# Tuning a nanobody against 8-oxo-dGTP diphosphatase

The target is an 8-oxo-dGTP diphosphatase from Deinococcus. The site is a stretch of beta strand together with a neighbouring helix and loops, and the binder is a 123-residue nanobody.

Target sequence: MTYAETVRHIHNAILIPYRPPVHSDSGQMLVQDRRGHRPPPWGFFGGGIEAGETPLQAVLREAWEELGMRLSAEHVQARAVLHARLRDLQFTLHLHTWKYSGDTSEFRLGEGAGMEWVTPAEMLTRVEAGGPDTAISEWMRAFLPSSAKLP

Starting nanobody: QVQLVETGGGLVQPGGSLRLSCTASGFTFSSYSMNWVRQAPGKGLEWLSRISFINDETKYADSVKGRFTISRDNAKNTLYLQMNSLQPDDTAVYFCARALFYVEGGPAYFDSWGQGTQVTVSS

In silico complex, binder last:
Amino acid sequence: MTYAETVRHIHNAILIPYRPPVHSDSGQMLVQDRRGHRPPPWGFFGGGIEAGETPLQAVLREAWEELGMRLSAEHVQARAVLHARLRDLQFTLHLHTWKYSGDTSEFRLGEGAGMEWVTPAEMLTRVEAGGPDTAISEWMRAFLPSSAKLP
Amino acid sequence: QVQLVETGGGLVQPGGSLRLSCTASGFTFSSYSMNWVRQAPGKGLEWLSRISFINDETKYADSVKGRFTISRDNAKNTLYLQMNSLQPDDTAVYFCARALFYVEGGPAYFDSWGQGTQVTVSS
Repeated sequence: MTYAETVRHIHNAILIPYRPPVHSDSGQMLVQDRRGHRPPPWGFFGGGIEAGETPLQAVLREAWEELGMRLSAEHVQARAVLHARLRDLQFTLHLHTWKYSGDTSEFRLGEGAGMEWVTPAEMLTRVEAGGPDTAISEWMRAFLPSSAKLP
Repeated sequence: QVQLVETGGGLVQPGGSLRLSCTASGFTFSSYSMNWVRQAPGKGLEWLSRISFINDETKYADSVKGRFTISRDNAKNTLYLQMNSLQPDDTAVYFCARALFYVEGGPAYFDSWGQGTQVTVSS
């Protein structure tokens, strides 16, 4: 007998600006500081994939909306699709990375958003355990050590 | 609080069959994708199979595809692995594992494990 349960399915395209490790540094990723604006207090840039969009198109739109950056496909790399569960929510997370060592002062953040460079270990202390942001952070923890070799 | 207990291991001759069970408690079993993983003597962990909480979709590693079948009974909070055509290189400790997340077409990150059950295949 096959059991089926109706769950809410959330499809997000995620943009993760990152700095690979250099020497003994552990590498960092840029996260969204939402404290005082909307829950959860920490998260990743990105959002829902709109009807008719590919995940890449959604990431590029979100880069403009959330960072004020006009990116093209050559700036970002599709890395993985993660499937994570939090209570009655099923998340399909299309991860895209953007290797970025530049100055973030030129970013134009969306209303009420801040940003911070953090290690995956730091982010894991800030996000809800077992949720989609834990999944993204754990994936990035595995990704960052070898990322210095990537273009 | 989360508990996973594997049973059903043992000694079997080459070509034989075994059915492993994993009884879960401390979480809503039907809401999680569940996995079987094994560790052969002196080797690393090898992912074998996953069953998704959505429509019980299944995936298998190439090494066991066609020989092993994963299934679950949500009413009994139990995960199963039917193993057929067992060979000596299937000798390992078998673990069930709850996935925190999984990569589409790839590995899973597990946050909970059983203590394992020994399967020994020898003539």

Every structure and outcome here is a computed prediction, with no experiment behind it. Residues are numbered sequentially along each chain, without an antibody numbering scheme.

At the start, the nanobody's third binding loop, CDR3, forms backbone hydrogen bonds with the target strand at Val81 and His83 and reaches the target helix around Glu138. CDR1 and CDR2 meet the target's Arg85 and Gln90. Each trial mutates the working design, meaning the best one so far.

Trial 1. I54F/L100I/F101I is a probable impairment to predicted binding. In the working design, Ile54 rests on the target's Gln90, Leu100 on its Gly130 and Thr134, and Phe101 among its Leu82, Ala84, Ala135 and Glu138. The variant cannot be placed reliably, so its contacts are unknown. Losing the broad ring at 101 is one plausible cause.

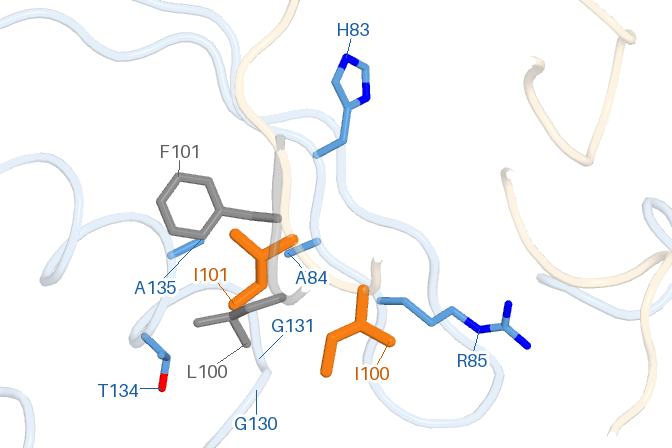
F101I and L100I near target His83 to Arg85, Gly130, Thr134 and Ala135, with old side chains gray, new ones orange and target residues blue. Each close-up shows one of several predicted models, with close polar atoms joined by dashes; only those that persist from model to model count as bonds in the text.

Trial 2. Y102T is predicted to reduce affinity. The binder's Tyr102 pairs its backbone with the target's His83 and also lies against that residue. Threonine could make the same backbone bond, yet no dependable pose emerges, suggesting that the aromatic side chain matters too.

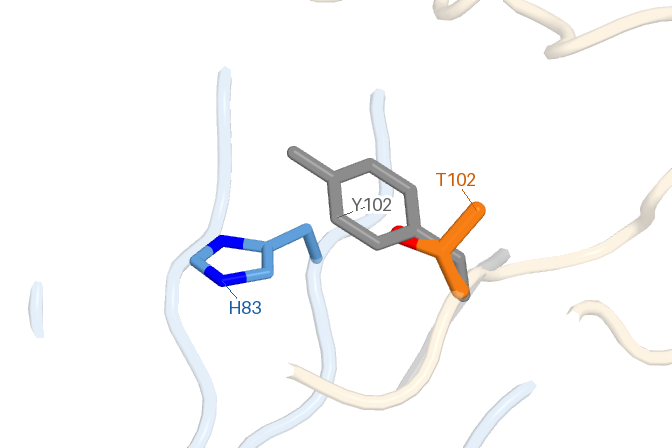
Y102T beside the target's His83.

Trial 3. With F53H/I54L/L100F/F101L installed, the nanobody is expected to be an inferior binder. Its Phe53, which lies against the target's Arg85 and Gln90, becomes more polar, while the CDR3 ring moves from 101 to 100. The complex is uncertain, and no single mutation can be blamed.

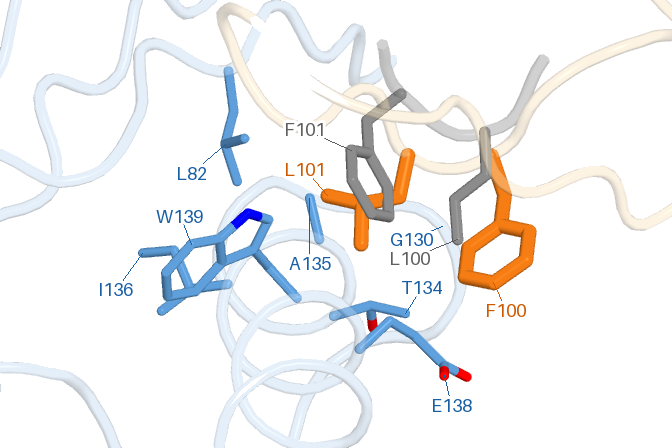
F101L and L100F overlaid on the earlier pose, near target Leu82, Gly130, Ala135 and Glu138.

Trial 4. Next to the working design, the S31W/F53S/E104L variant is predicted to bind worse. It gives up the side chains that hydrogen-bond from binder Ser31 to target Arg85 and from binder Glu104 to target His83, along with the ring at 53. No clear pose shows the new hydrophobic groups replacing those contacts.

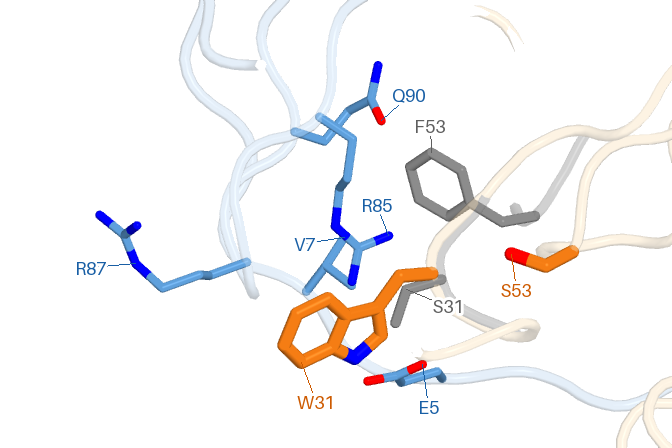
S31W and F53S overlaid on the earlier pose, near target Arg85, Arg87 and Gln90.

Trial 5. With Y109K, the modelled binder may well hold the target less avidly. Tyr109 in CDR3 touches and hydrogen-bonds to the target's Glu138. Lysine looks like a natural partner for that acid, but the variant finds no reliable placement. A flexible, charged chain may be a poor substitute for a ring beside this helix.

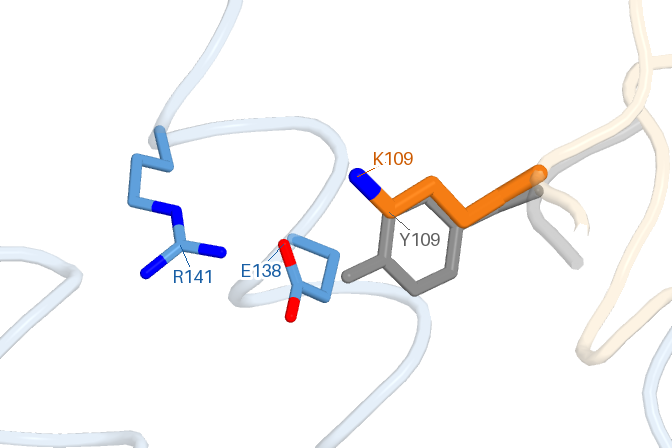
Y109K near the target's Glu138 and Arg141.

Trial 6. When V103T is introduced, computed binding declines. The binder's Val103 sits against the target's Leu82. Threonine has almost the same shape but trades a methyl for a hydroxyl, and the pose becomes uncertain. This contact probably needs to be nonpolar.

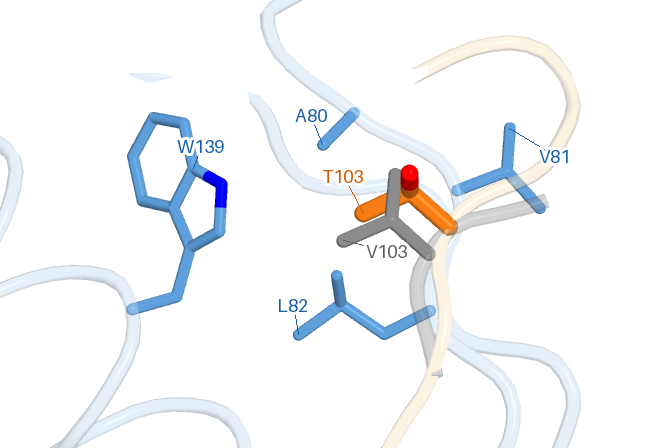
V103T near target Ala80, Val81, Leu82 and Trp139.

Trial 7. S30L/L100M/F101L/Y109H is predicted to be a severe impairment. The binder's Ser30 only grazes the target's Glu5, but the other three positions all meet the target helix. Changing them together may undo that packing, though there is no trustworthy structure to confirm it.

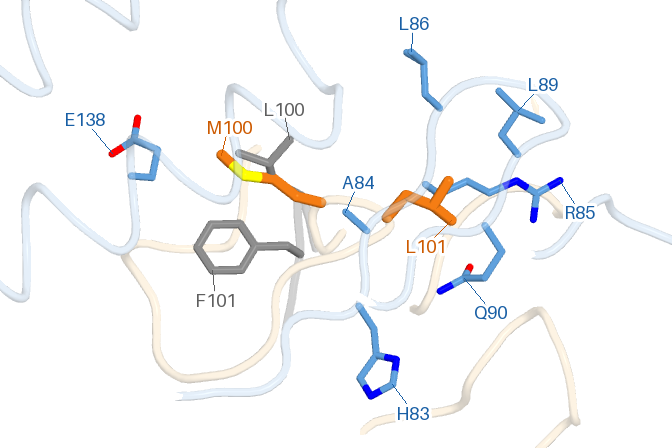
F101L and L100M overlaid on the earlier pose, near target His83 to Leu86, Gln90 and Glu138.

Trial 8. T28E/D56G/F101Y/Y109F is predicted to enhance affinity, and it becomes the working design. The pose shifts. Binder Tyr101 keeps target Ala84 and Ala135 and gains Thr134, but leaves Leu82 and Glu138. Binder Phe109 loses the bond to Glu138 and, like Gly56, has no steady partner, while Glu28 brushes target Thr2. Elsewhere, the binder's Tyr32 replaces Phe53 against target Arg85, and its Phe53 and Ile54 reach target His9. These mixed changes do not single out a cause.

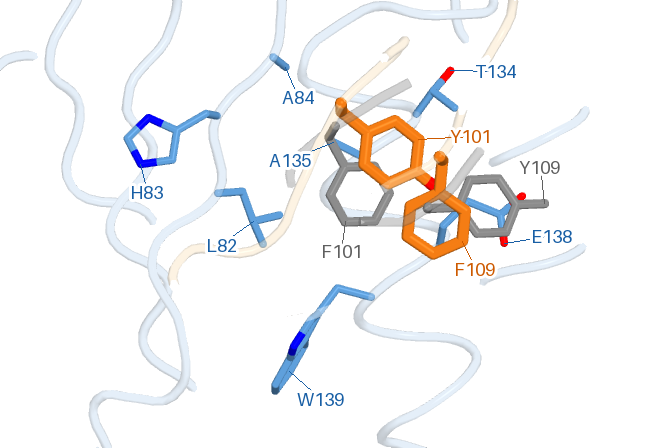
F101Y and Y109F near target Leu82, Ala84, Thr134, Ala135 and Glu138.

Trial 9. With N55G/G56D/Y101F installed, the nanobody is expected to be a superior binder, and this version is carried forward. Two mutations are reversions, leaving T28E/N55G/Y109F relative to the start. The pose shifts again: binder Phe101 regains target Leu82 and Glu138, and binder Phe53 picks up target His83 and Ala84. The binder's Ser30 now bonds to target Arg85, which its Ser31 and Tyr32 release. Gly55 in CDR2 only skims target Tyr3, so any benefit from it may lie in backbone freedom.

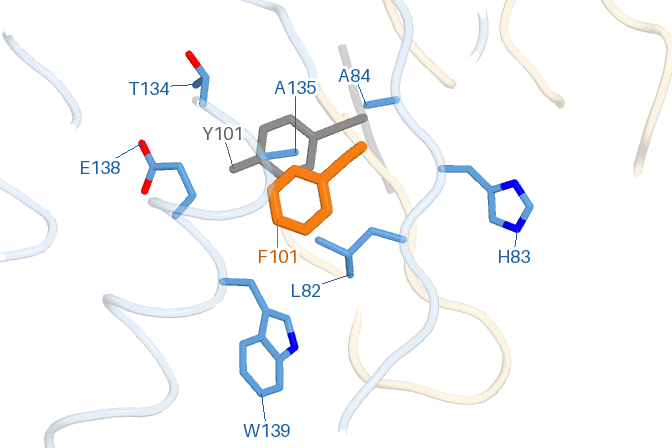
Y101F among target Leu82, Ala84, Ala135 and Glu138.

Trial 10. Next to the new working design, the Y102T variant is predicted to bind far worse. Binder Tyr102 still lies along target His83, and replacing it again leaves no credible pose. The apparent need for this ring holds in both backgrounds.

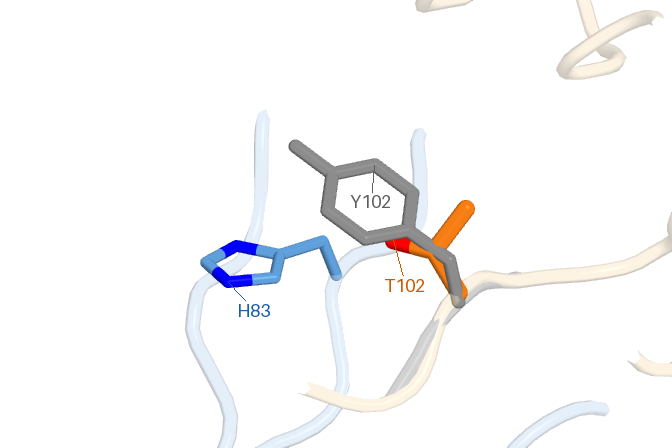
Y102T and the target's His83.

Trial 11. With I54T/G55M/E104I/F109V, the modelled binder may well hold on far less avidly. In the working design, Ile54 now touches target Tyr3 and makes a backbone hydrogen bond with it, Glu104 bonds to target His83, and Phe109 has settled against target Trp139 and Ala142. The variant alters all three and replaces the flexible glycine. Its placement is unresolved, and the costs cannot be separated.

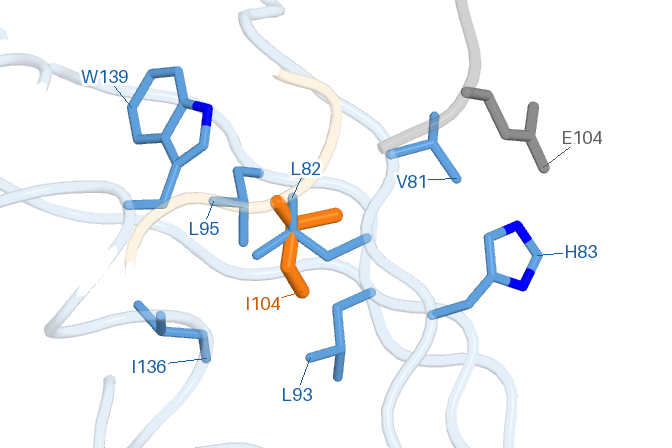
E104I overlaid on the earlier pose, near target Val81, Leu82 and His83.

Trial 12. When F29I/S31T/V103I/F109I is introduced, computed binding declines sharply. The binder's Phe29 and Ser31 have no lasting target contact, whereas its Val103 and Phe109 cover the target's Leu82, Trp139 and Ala142. Isoleucines may fit that surface poorly, or losing Phe29 may disturb CDR1 from within. No reliable pose is available to decide.

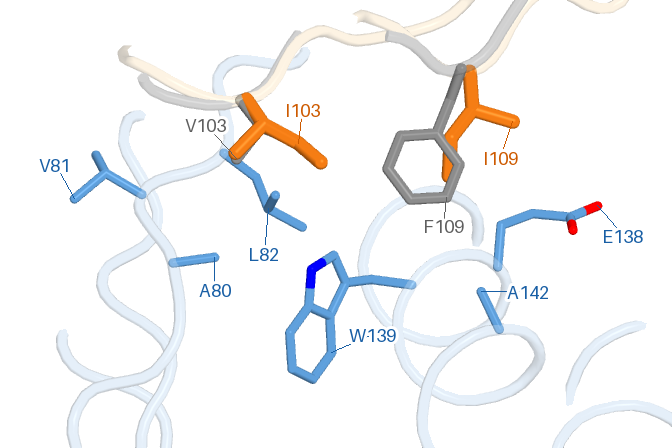
V103I and F109I near target Leu82, Trp139 and Ala142.

Trial 13. S30Y/L100F/E104F is a probable major impairment to predicted binding. Large rings replace the binder's serine by target Arg85, its leucine by target Gly130 and Thr134, and its glutamate by target His83. The variant has no convincing pose, perhaps through crowding or loss of the glutamate's hydrogen bond.

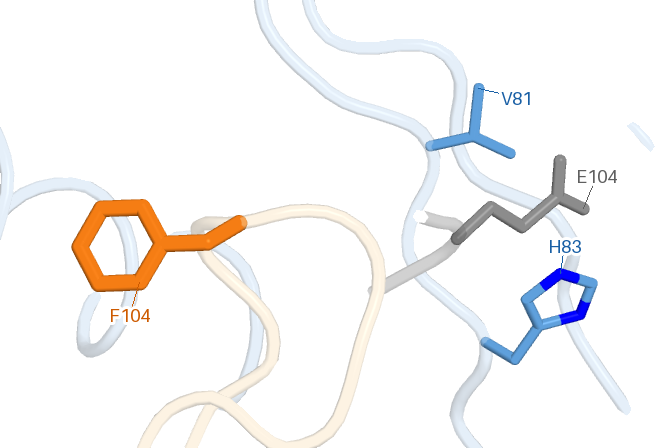
E104F overlaid on the earlier pose, beside target Val81 and His83.

Trial 14. F53M is predicted to reduce affinity greatly. The binder's Phe53 spans the target's His83, Ala84, Arg85 and Gln90. Methionine keeps only Arg85 of these and adds target Val7. The backbone bond with Arg85 also moves from binder Ser30 to Ser31, and binder Phe109 leaves target Ala142. Hydrophobicity alone seems insufficient here: a flat ring probably covers the strand better than a flexible chain.

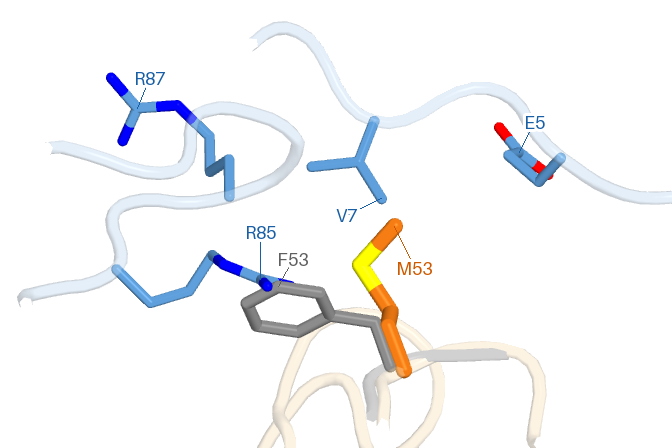
F53M, with the old binder overlaid on the new pose, near target Glu5, Val7, Arg85 and Arg87.

Trial 15. With F53T/I54N/F101M/F109I installed, the nanobody is expected to be a far inferior binder. It loses the rings facing the target strand, the helix and the space between them, while position 54 turns polar. No dependable complex results, which is consistent with a need for aromatic packing but isolates no position.

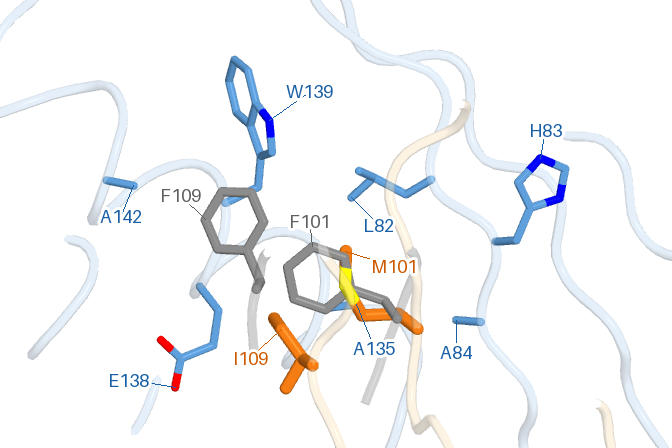
F101M and F109I near target Leu82, Ala84, Glu138, Trp139 and Ala142.

Trial 16. Next to the working design, the S31Q variant is predicted to bind better, and it is kept. Binder Ser31 has no steady partner at this stage. The longer glutamine lies against the target's Arg85 and Arg87 and hydrogen-bonds to the Arg87 backbone. Extra reach with a polar tip probably explains the gain.

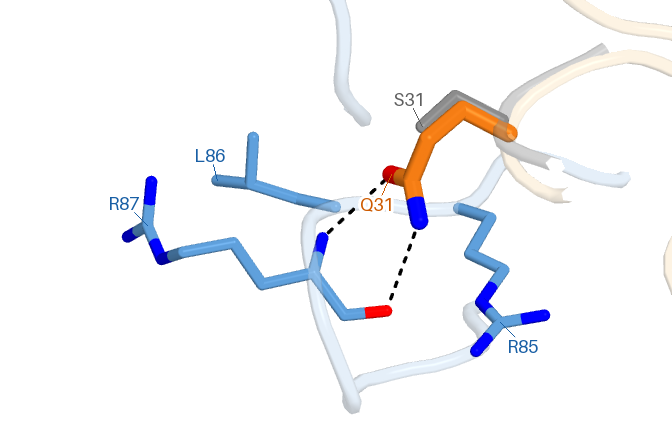
S31Q beside target Arg85, Leu86 and Arg87.

The best design overall comes from trial 16 and carries T28E/S31Q/N55G/Y109F. It is predicted to bind far better than the start, with a confidently modelled interface.

Final nanobody: QVQLVETGGGLVQPGGSLRLSCTASGFEFSQYSMNWVRQAPGKGLEWLSRISFIGDETKYADSVKGRFTISRDNAKNTLYLQMNSLQPDDTAVYFCARALFYVEGGPAFFDSWGQGTQVTVSS

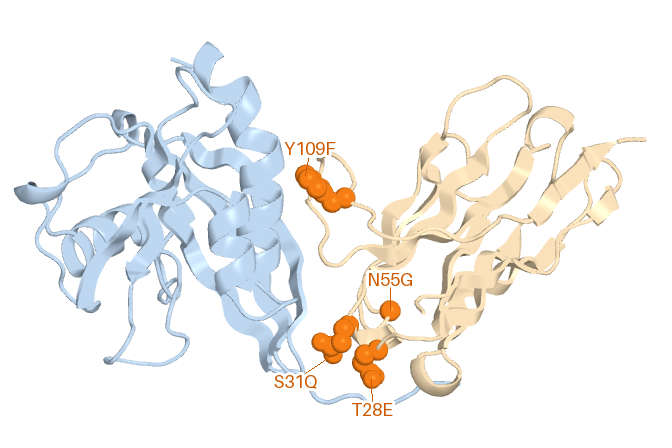
The whole final complex, with the target pale blue, the binder pale orange and the side chains changed by T28E/S31Q/N55G/Y109F as orange spheres.

The predictions favor a CDR3 that pairs its backbone with the target's Val81 and His83. Along that stretch of the binder, they favor an aromatic Tyr102 and a nonpolar Val103. They also favor designs that keep Leu100, Phe101 between strand and helix, and the hydrogen-bonding Glu104, although those positions change only in combinations.

Around this core, the preferred binder has a ring at 53 across the target strand, glutamine at 31 reaching target Arg87, and phenylalanine at 109 against target Trp139 and Ala142. The separate contributions of T28E, N55G and Y109F remain unknown. The predictions argue against threonine at 102 or 103, lysine at 109, methionine at 53, and removing several interface rings at once.